Target, a BolA family transcriptional regulator from Pseudomonadota: MIDPEQIKGWIAESLACDHVQVDGDGHHFEAVIVSPAFRGKSRVQQHQLVYAALGERMRADIHALSMKTFTPEDWQQAGRG

Starting antibody Fv: VH: QVQLTESGPGLVAPSQSLSITCTVSGFSLTRYDVHWVRQPPGKGLEWLVVITKDGKTHYNSALKSRLSISKDNSKSQVFLKMNSLQTDDTAMYYCARGLLLSYWGQGTTLTVSS VL: DIELTQSPATLSVTPGDSVSLSCRASQSVGERLHWYQQKSHESPRLLIKYADMLASGIPSRFSGSGSGTDFTLSINSVETEDFGMYFCQQDSSSPYTFGGGTKLEIK

Predicted starting complex, target first:
């Protein structure tokens, strides 16, 4: 089964991230992704960038992924210390 | 399996100091933050302090003058010290892991009484 | 400090009912509002993170919504194991405060 650290690594390989956190049980995963690439994009567009970064792994290896996406600015405004 | 276990003195007299230890297993203190949270009997939760994976500390400002936190990464232990205890410091004390408080210890009871 | 006000203080229901619990913040916390369950004599358990993201291992009958100052935890078809205390918590600004709790009890 897939380790959350593998998903974190796959996202970080293809998407410049200030912060990535992935949790899960091998079937259902939750991710928090902070990236400058999300600037000026809608939530749907931001999620599409994450799906693109995962590529075929999203289809083949990951069953369910829920995510929260933030720009670095929104992450700092939302209480990042 | 992730586990946190608190240990402390149980009963302490007023004006004394509290020293409690959180021993962790199943994860490294270099990868996850650890928080302390307390709960007085029959009351809600109060966040006390965090020590981050990289060793930085952030204290609840109302308690900062009385609190200190440290850790030993190699022993998998986090240490909480609180000075000048009063009876209203009586509570269950928990340590919890993560950016979010996703894993909690069972807690250790502190009673401050003469 | 950011104050979190939970309502109602107590909610009495029959298993199978659907319920909503409210948490209001004294100032905006964005989406940095999390929900915990605490059963009698147990440690708190994380249910919902970042307002609406279900935590790992939590049944899908739990859901969260809201942003800014107004947040809701919903339980669709309450089960007997769901009775206990529910707390909201923010980590937008230190100190990371908790709400006073809502007790979910059997009618």
């Amino acid at each position: 089964m897939i380790d959350p650290e593998q998903i974190k690594g796959w996202i970080a390989e293809s998407l410049a991230c200030d912060h990535v956190q992935v949790d899960g049980d091998g079937h259902h995963f939750e991710a928090v992704i902070v990236s400058p690439a999300f600037r000026g994009k809608s939530r749907v567009q931001q999620h599409q960038l994450v799906y693109a970064a995962l590529g075929e792994r999203m289809r083949a290896d990951i069953h369910a992924l829920s995510m929260k996406t933030f720009t670095p600015e929104d992450w700092q405004q939302a209480g990042r210390g | 399996q992730v586990q946190l276990t608190e240990s402390g003195p149980g009963l302490v007299a007023p004006s004394q100091s509290l020293s409690i230890t959180c021993t962790v297993s199943g994860f490294s203190l270099t990868r996850y933050d650890v928080h302390w949270v307390r709960q007085p009997p029959g009351k809600g939760l109060e966040w006390l302090v965090v020590i981050t994976k990289d060793g930085k500390t952030h204290y609840n400002s109302a308690l900062k003058s009385r609190l200190s936190i440290s850790k030993d990464n190699s022993k998998s232990q986090v240490f909480l010290k609180m000075n000048s205890l009063q009876t209203d410091d009586t509570a269950m004390y928990y340590c919890a892991r993560g950016l979010l408080l996703s894993y909690w210890g069972q807690g250790t009871t502190l009673t401050v009484s003469s | 400090d950011i104050e979190l006000t939970q309502s109602p203080a107590t909610l009495s229901v029959t298993p199978g009912d659907s319920v909503s619990l409210s948490c209001r913040a004294s100032q905006s916390v964005g989406e940095r509002l999390h929900w915990y369950q605490q059963k009698s004599h147990e440690s708190p358990r994380l249910l919902i993170k970042y307002a609406d993201m279900l935590a790992s291992g939590i049944p899908s009958r739990f859901s969260g919504s809201g942003s800014g100052t107004d947040f809701t935890l919903s339980i669709n078809s309450v089960e007997t194991e769901d009775f206990g205390m529910y707390f909201c918590q923010q980590d937008s600004s230190s100190p990371y405060t908790f709400g006073g709790g809502t007790k979910l009890e059997i009618k």

The site lay across the target's β-strands and neighboring helices and loops. It offered acidic Asp23 and Glu30, basic Arg43 and Lys68, and nonpolar Val32, Phe70 and Trp75. Binder residues are marked VH or VL and numbered sequentially along each chain, not by an antibody scheme; unmarked residues are the target's. All structures and changes in binding were computed, not measured.

## Round 1: VL Glu31

VL glutamate 31, in CDR-L1, formed salt bridges with Arg43 and Lys68 and was changed to methionine. For this substitution, the model expected binding to fall. The variant could not be placed reliably on the target, perhaps because a neutral side chain left two positive charges without this partner. The starting design remained the current lead.

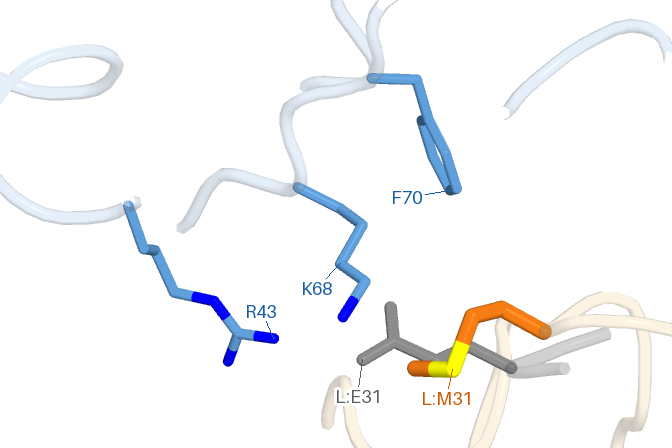
VL glutamate 31 to methionine near Arg43, Lys68 and Phe70, with the old side chain gray, the new one orange and target residues blue. The close-ups each come from a single predicted structure, whose polar contacts are dashed; some don't hold up in repeat predictions, and the text doesn't count them.

## Round 2: VH Leu101

VH leucine 101, in CDR-H3, had no consistent target contact and was changed to arginine. Owing to this substitution, the modeled complex strengthened. The arginine lay against Gln21 and Asp23 and formed a salt bridge with the latter, suggesting that a long, basic side chain suited this acidic area. The variant became the current lead.

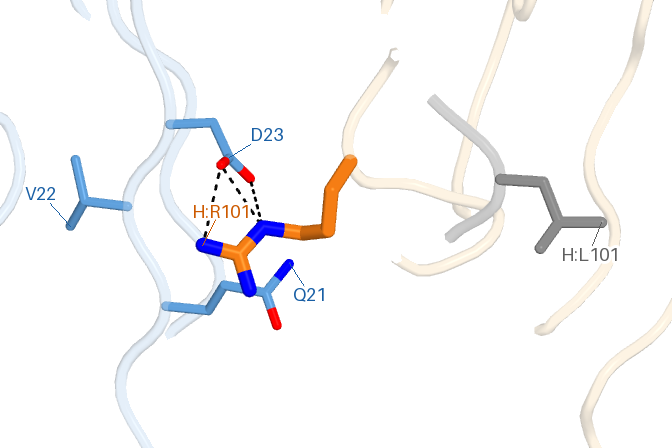
VH leucine 101 to arginine near Gln21, Val22 and Asp23, with the old binder laid onto the new pose.

## Round 3: VL Ser92

VL serine 92, in CDR-L3, grazed Gln77, Ala78 and Arg80 and was changed to alanine. Under this substitution, the predicted affinity hardly moved. Alanine only brushed Ala78 and Gly79, so the lost hydroxyl had probably contributed little. The current lead was unchanged.

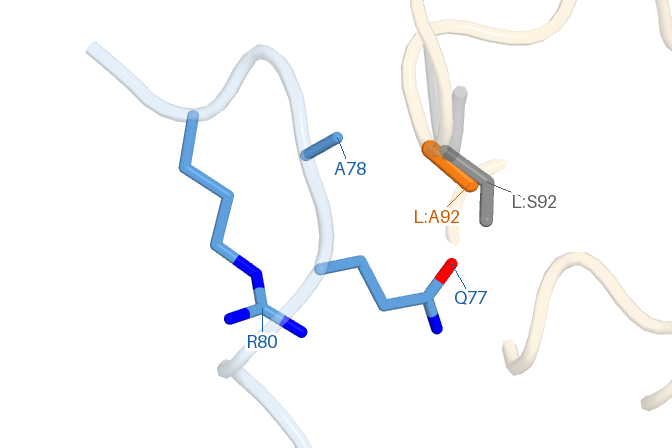
VL serine 92 to alanine near Gln77, Ala78 and Arg80.

## Round 4: VH Arg101, VL Glu31 and VL Lys49

Three substitutions came together: VH arginine 101 to threonine, VL glutamate 31 to tyrosine and, in the framework, VL lysine 49 to tyrosine. The old residues had formed salt bridges, respectively, with Asp23, with Arg43 and Lys68, and with Asp23 and Glu30. Predicted binding went down sharply, and no dependable pose emerged. Removing so much charge pairing was a plausible cause, though no single substitution could be blamed. All three were discarded.

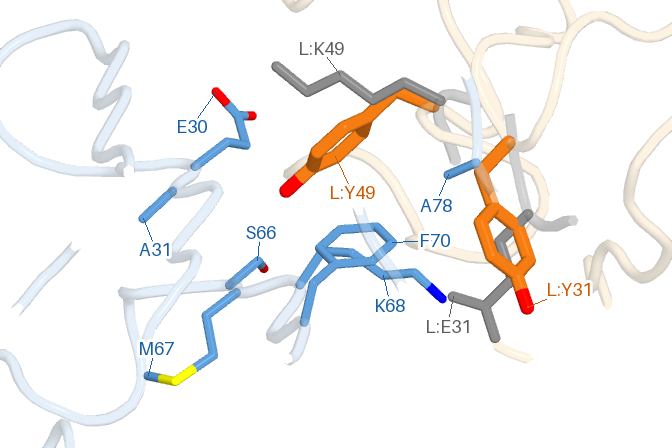
VL glutamate 31 to tyrosine and VL lysine 49 to tyrosine, with Glu30, Met67, Lys68 and Phe70.

## Round 5: VL Asp52

VL aspartate 52, in CDR-L2, paired with Lys68 and was changed to leucine. Under this substitution, the interface was predicted to become much weaker. The binder's placement became uncertain, probably because leucine, although similar in shape, could not balance the lysine's charge. Aspartate was retained.

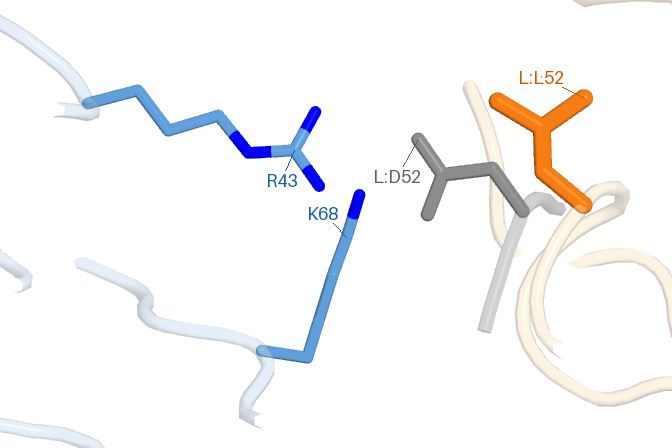
VL aspartate 52 to leucine near Arg43 and Lys68.

## Round 6: VH Arg101

VH arginine 101, which touched Gln21 and bridged to Asp23, was changed to threonine, this time alone. Modeling suggested that the binder retained its affinity. Threonine made no lasting contact, so the salt bridge seemed dispensable in this pose and could not fully explain the gain in round 2. The loss in round 4 probably involved the VL tyrosines. The current lead kept arginine.

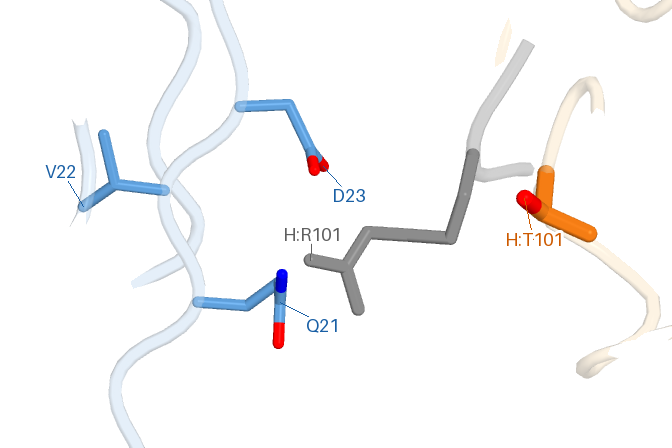
VH arginine 101 to threonine near Gln21, Val22 and Asp23.

## Round 7: VL Met53

VL methionine 53, in CDR-L2, rested on Glu30, Met67 and Lys68 and was changed to phenylalanine. For this substitution, the model expected binding to rise. The ring covered Val32, Ser66, Met67 and Lys68, and its flat, rigid face probably fitted these strands better than a flexible chain. Elsewhere, VL Asp52 gained a salt bridge with Arg43, VH Arg31 gained one with Asp3, and VL Lys49 lost its bridge to Asp23. Phenylalanine was carried forward.

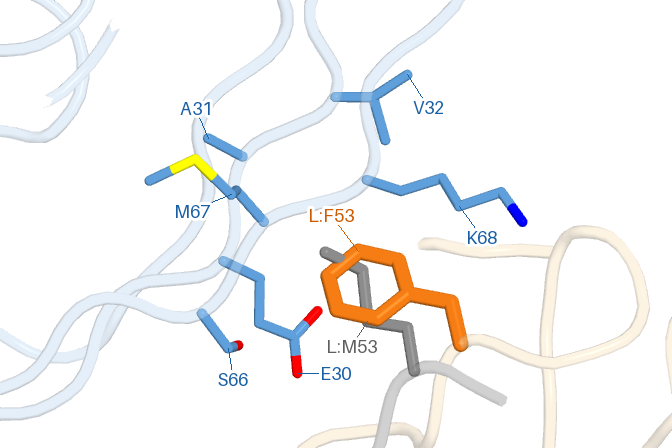
VL methionine 53 to phenylalanine with Glu30, Val32, Ser66, Met67 and Lys68.

## Round 8: VL Arg32

VL arginine 32, in CDR-L1, lay against Trp75 and was changed to leucine. Owing to this substitution, the modeled complex weakened. Leucine contacted Ala78 and Arg80 instead, and VL Phe53 lost Val32. A new salt bridge between VL Asp91 and Arg80 apparently did not compensate for leaving the tryptophan, whose ring suits flat partners. The substitution was dropped.

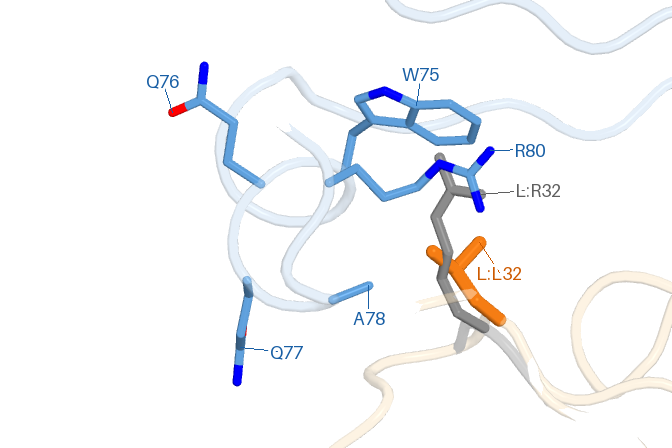
VL arginine 32 to leucine near Trp75, Ala78 and Arg80.

## Round 9: VH Tyr32

VH tyrosine 32, in CDR-H1, made only glancing contact with Asp23 and was changed to leucine. Under this substitution, the predicted affinity moved upward. Leucine had no regular contact of its own, but the pose shifted. VH Arg97 replaced VH Arg101 as the salt-bridge partner of Asp23, and VH Arg31 settled against Glu5, although VH Lys53 came near the like-charged Lys8. The benefit was presumably indirect. This variant became the current lead.

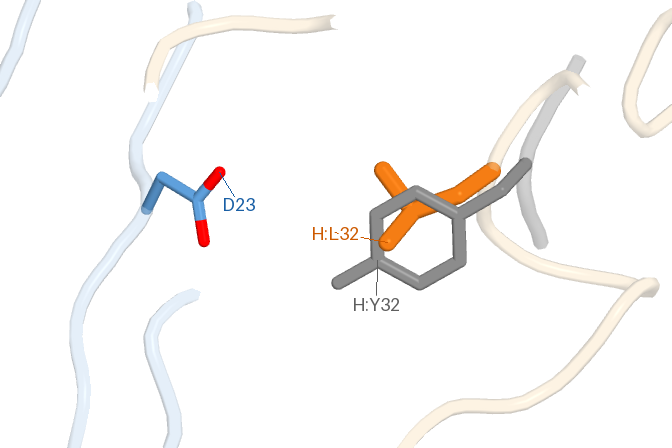
VH tyrosine 32 to leucine near Asp23.

## Round 10: VH Gly98, VH Leu99 and VL Ser92

This round combined VH glycine 98 to leucine and VH leucine 99 to serine, both in CDR-H3, with VL serine 92 to alanine. The glycine had grazed Asp23, the leucine had rested on Gln21 and Asp23, and the serine had hydrogen-bonded to the Ala78 backbone. Predicted binding went up.

VH Ser99 hydrogen-bonded to Asp23, while VH Leu98 had no stable contact and VL Ala92 only skimmed Ala78. VH Leu100 lost contact with Val22 and Asp23. A hydroxyl plausibly suited the carboxylate better than a hydrocarbon, but credit could not be assigned to one substitution. All three were kept.

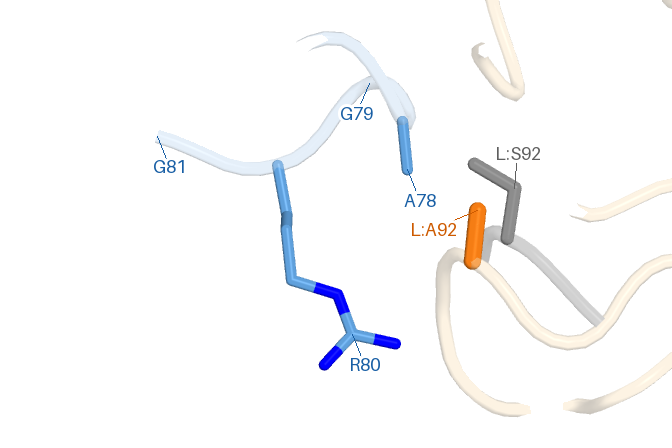
VL serine 92 to alanine near Ala78, Gly79 and Arg80.

## Round 11: VL Arg32

VL arginine 32, now touching Trp75 and Ala78, was changed to histidine. Under this substitution, the interface was predicted to become stronger. Histidine preserved both contacts and added a hydrogen bond to the Trp75 backbone. Like arginine and unlike leucine, it offered a flat, polar group, and its compact ring probably fitted better. It joined the current lead.

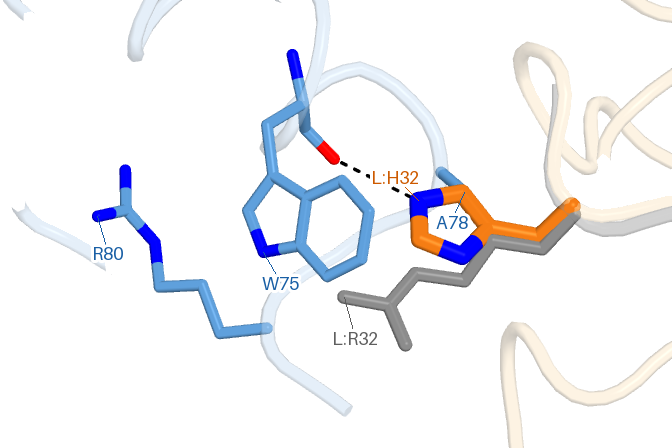
VL arginine 32 to histidine near Trp75, Ala78 and Arg80.

## Round 12: VL Asp52

VL aspartate 52, still paired with Lys68, was changed to isoleucine. Modeling suggested that the binder lost much of its affinity. As with leucine, no trustworthy pose was found, again pointing to a need for the carboxylate. Aspartate stayed.

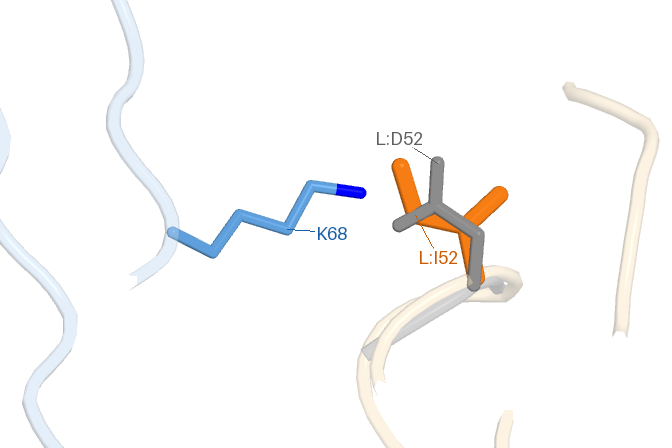
VL aspartate 52 to isoleucine near Lys68, with the variant laid onto the earlier design's pose.

## Round 13: VH Arg101

VH arginine 101 was changed to tyrosine. By now the arginine lay along Asp23 and Gly24, formed salt bridges with Asp25 and Glu30, and hydrogen-bonded to the His28 backbone. For this substitution, the model expected binding to fall steeply.

Tyrosine kept the His28 bond and much of the packing but lost both salt bridges, although VL Lys49 paired with Glu30. VL Phe53 also lost Val32. The charge probably mattered more than in round 6, now that it engaged two acids, though tyrosine's bulk may also have contributed. Arginine was retained.

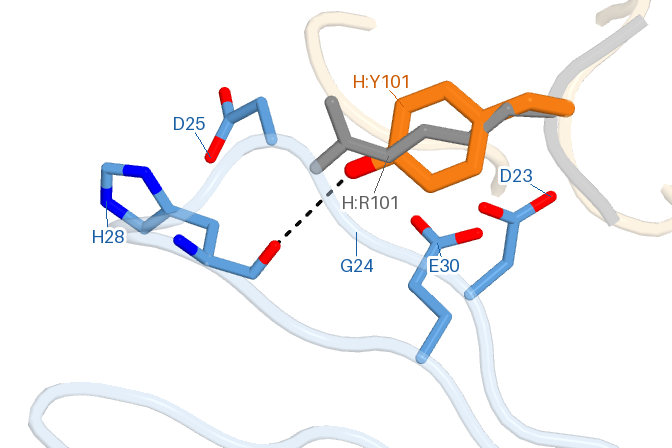
VH arginine 101 to tyrosine with Asp23, Gly24, Asp25, His28 and Glu30.

## Round 14: VL Asp52

VL aspartate 52, the partner of Lys68, was changed to arginine. Owing to this substitution, the modeled complex weakened greatly. The binder had no well-defined pose, consistent with losing the salt bridge and setting a positive charge beside Lys68. The current lead stood.

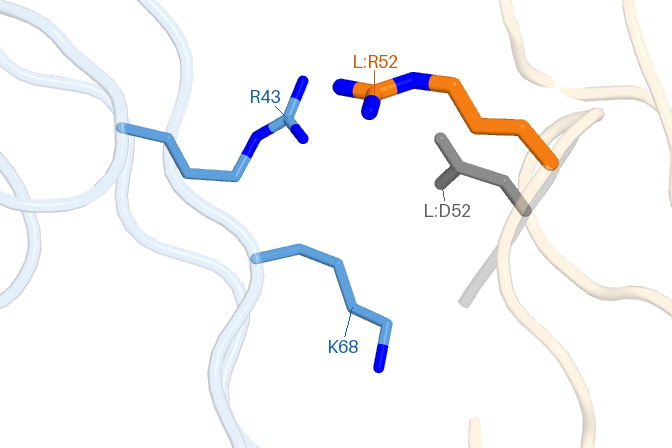
VL aspartate 52 to arginine near Arg43 and Lys68.

## Round 15: VL Ala92

VL alanine 92 rested on Ala78 and was changed to asparagine. Under this substitution, the predicted affinity stayed about level. The new hydrogen bond with Ala78 joined the two backbones, which suggested that the side chain mattered little. Alanine remained.

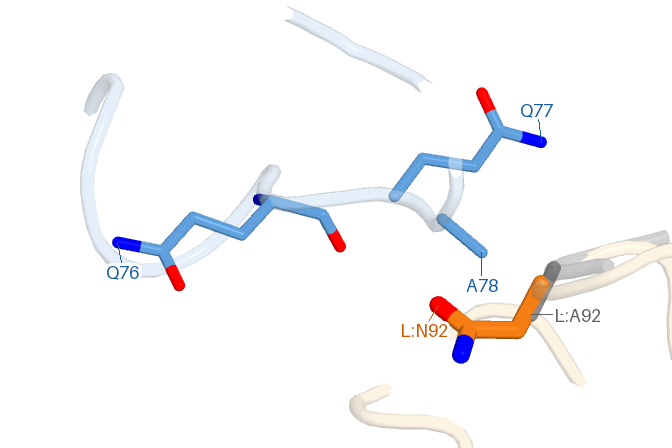
VL alanine 92 to asparagine near Gln76, Gln77 and Ala78.

## Round 16: VH Leu100

VH leucine 100, in CDR-H3, covered Gln21, Glu30, Ala31 and Val32 and was changed to proline. Predicted binding went down markedly. Proline touched only Gln21 and Asp23, and VH Ser99 switched its hydrogen bond from Asp23 to Gln21. The short ring probably could not fill leucine's place and may have distorted the loop. Leucine was kept.

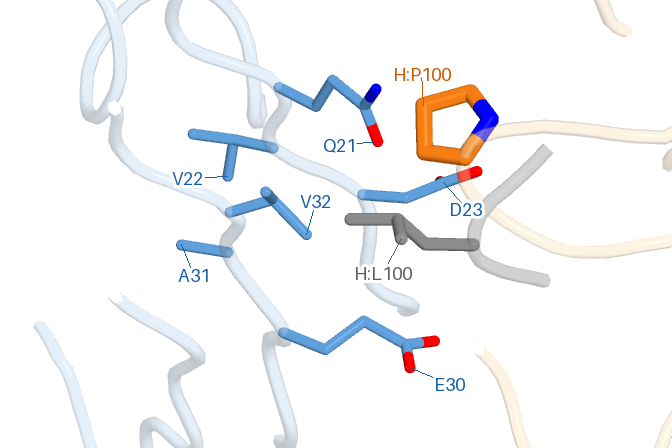
VH leucine 100 to proline with Gln21, Asp23, Glu30, Ala31 and Val32.

## The final design and the target's preferences

The best design overall came from round 11: VH: QVQLTESGPGLVAPSQSLSITCTVSGFSLTRLDVHWVRQPPGKGLEWLVVITKDGKTHYNSALKSRLSISKDNSKSQVFLKMNSLQTDDTAMYYCARLSLRSYWGQGTTLTVSS VL: DIELTQSPATLSVTPGDSVSLSCRASQSVGEHLHWYQQKSHESPRLLIKYADFLASGIPSRFSGSGSGTDFTLSINSVETEDFGMYFCQQDASSPYTFGGGTKLEIK

It differed from the start at VH Leu32, Leu98, Ser99 and Arg101 and at VL His32, Phe53 and Ala92. Its predicted binding was far stronger, and its interface was modeled with confidence.

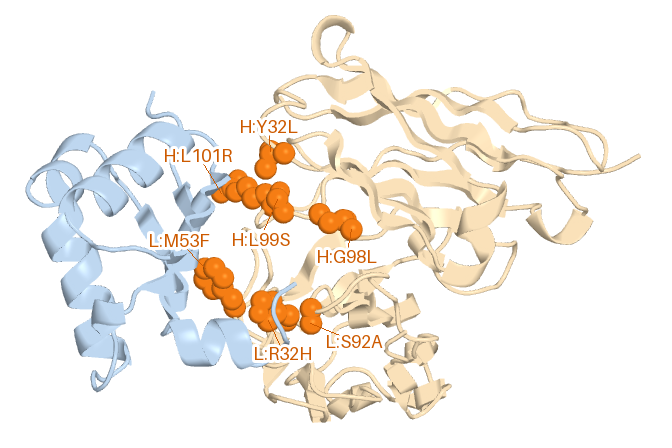
The final complex, with the target pale blue, the binder pale orange and side chains that differ from the start as orange spheres.

The predictions favored matching charges around a nonpolar contact. Lys68 called for acids at VL 31 and especially VL 52. On the acidic side, VH Arg101 served Asp25 and Glu30, while VH Arg97 and Ser99 met Asp23, though neither of those two was tested alone. The surface around Val32 suited leucine at VH 100 and phenylalanine at VL 53, accompanied by the unvaried VL Tyr50. Trp75 favored a flat hydrogen-bonding group, best supplied by histidine at VL 32. Leucine was preferred to tyrosine at VH 32, and VL 92 tolerated serine, alanine or asparagine.

The predictions argued against neutralizing either acid facing Lys68, reversing the charge at VL 52, or placing leucine at VL 32, proline at VH 100 or tyrosine at VH 101.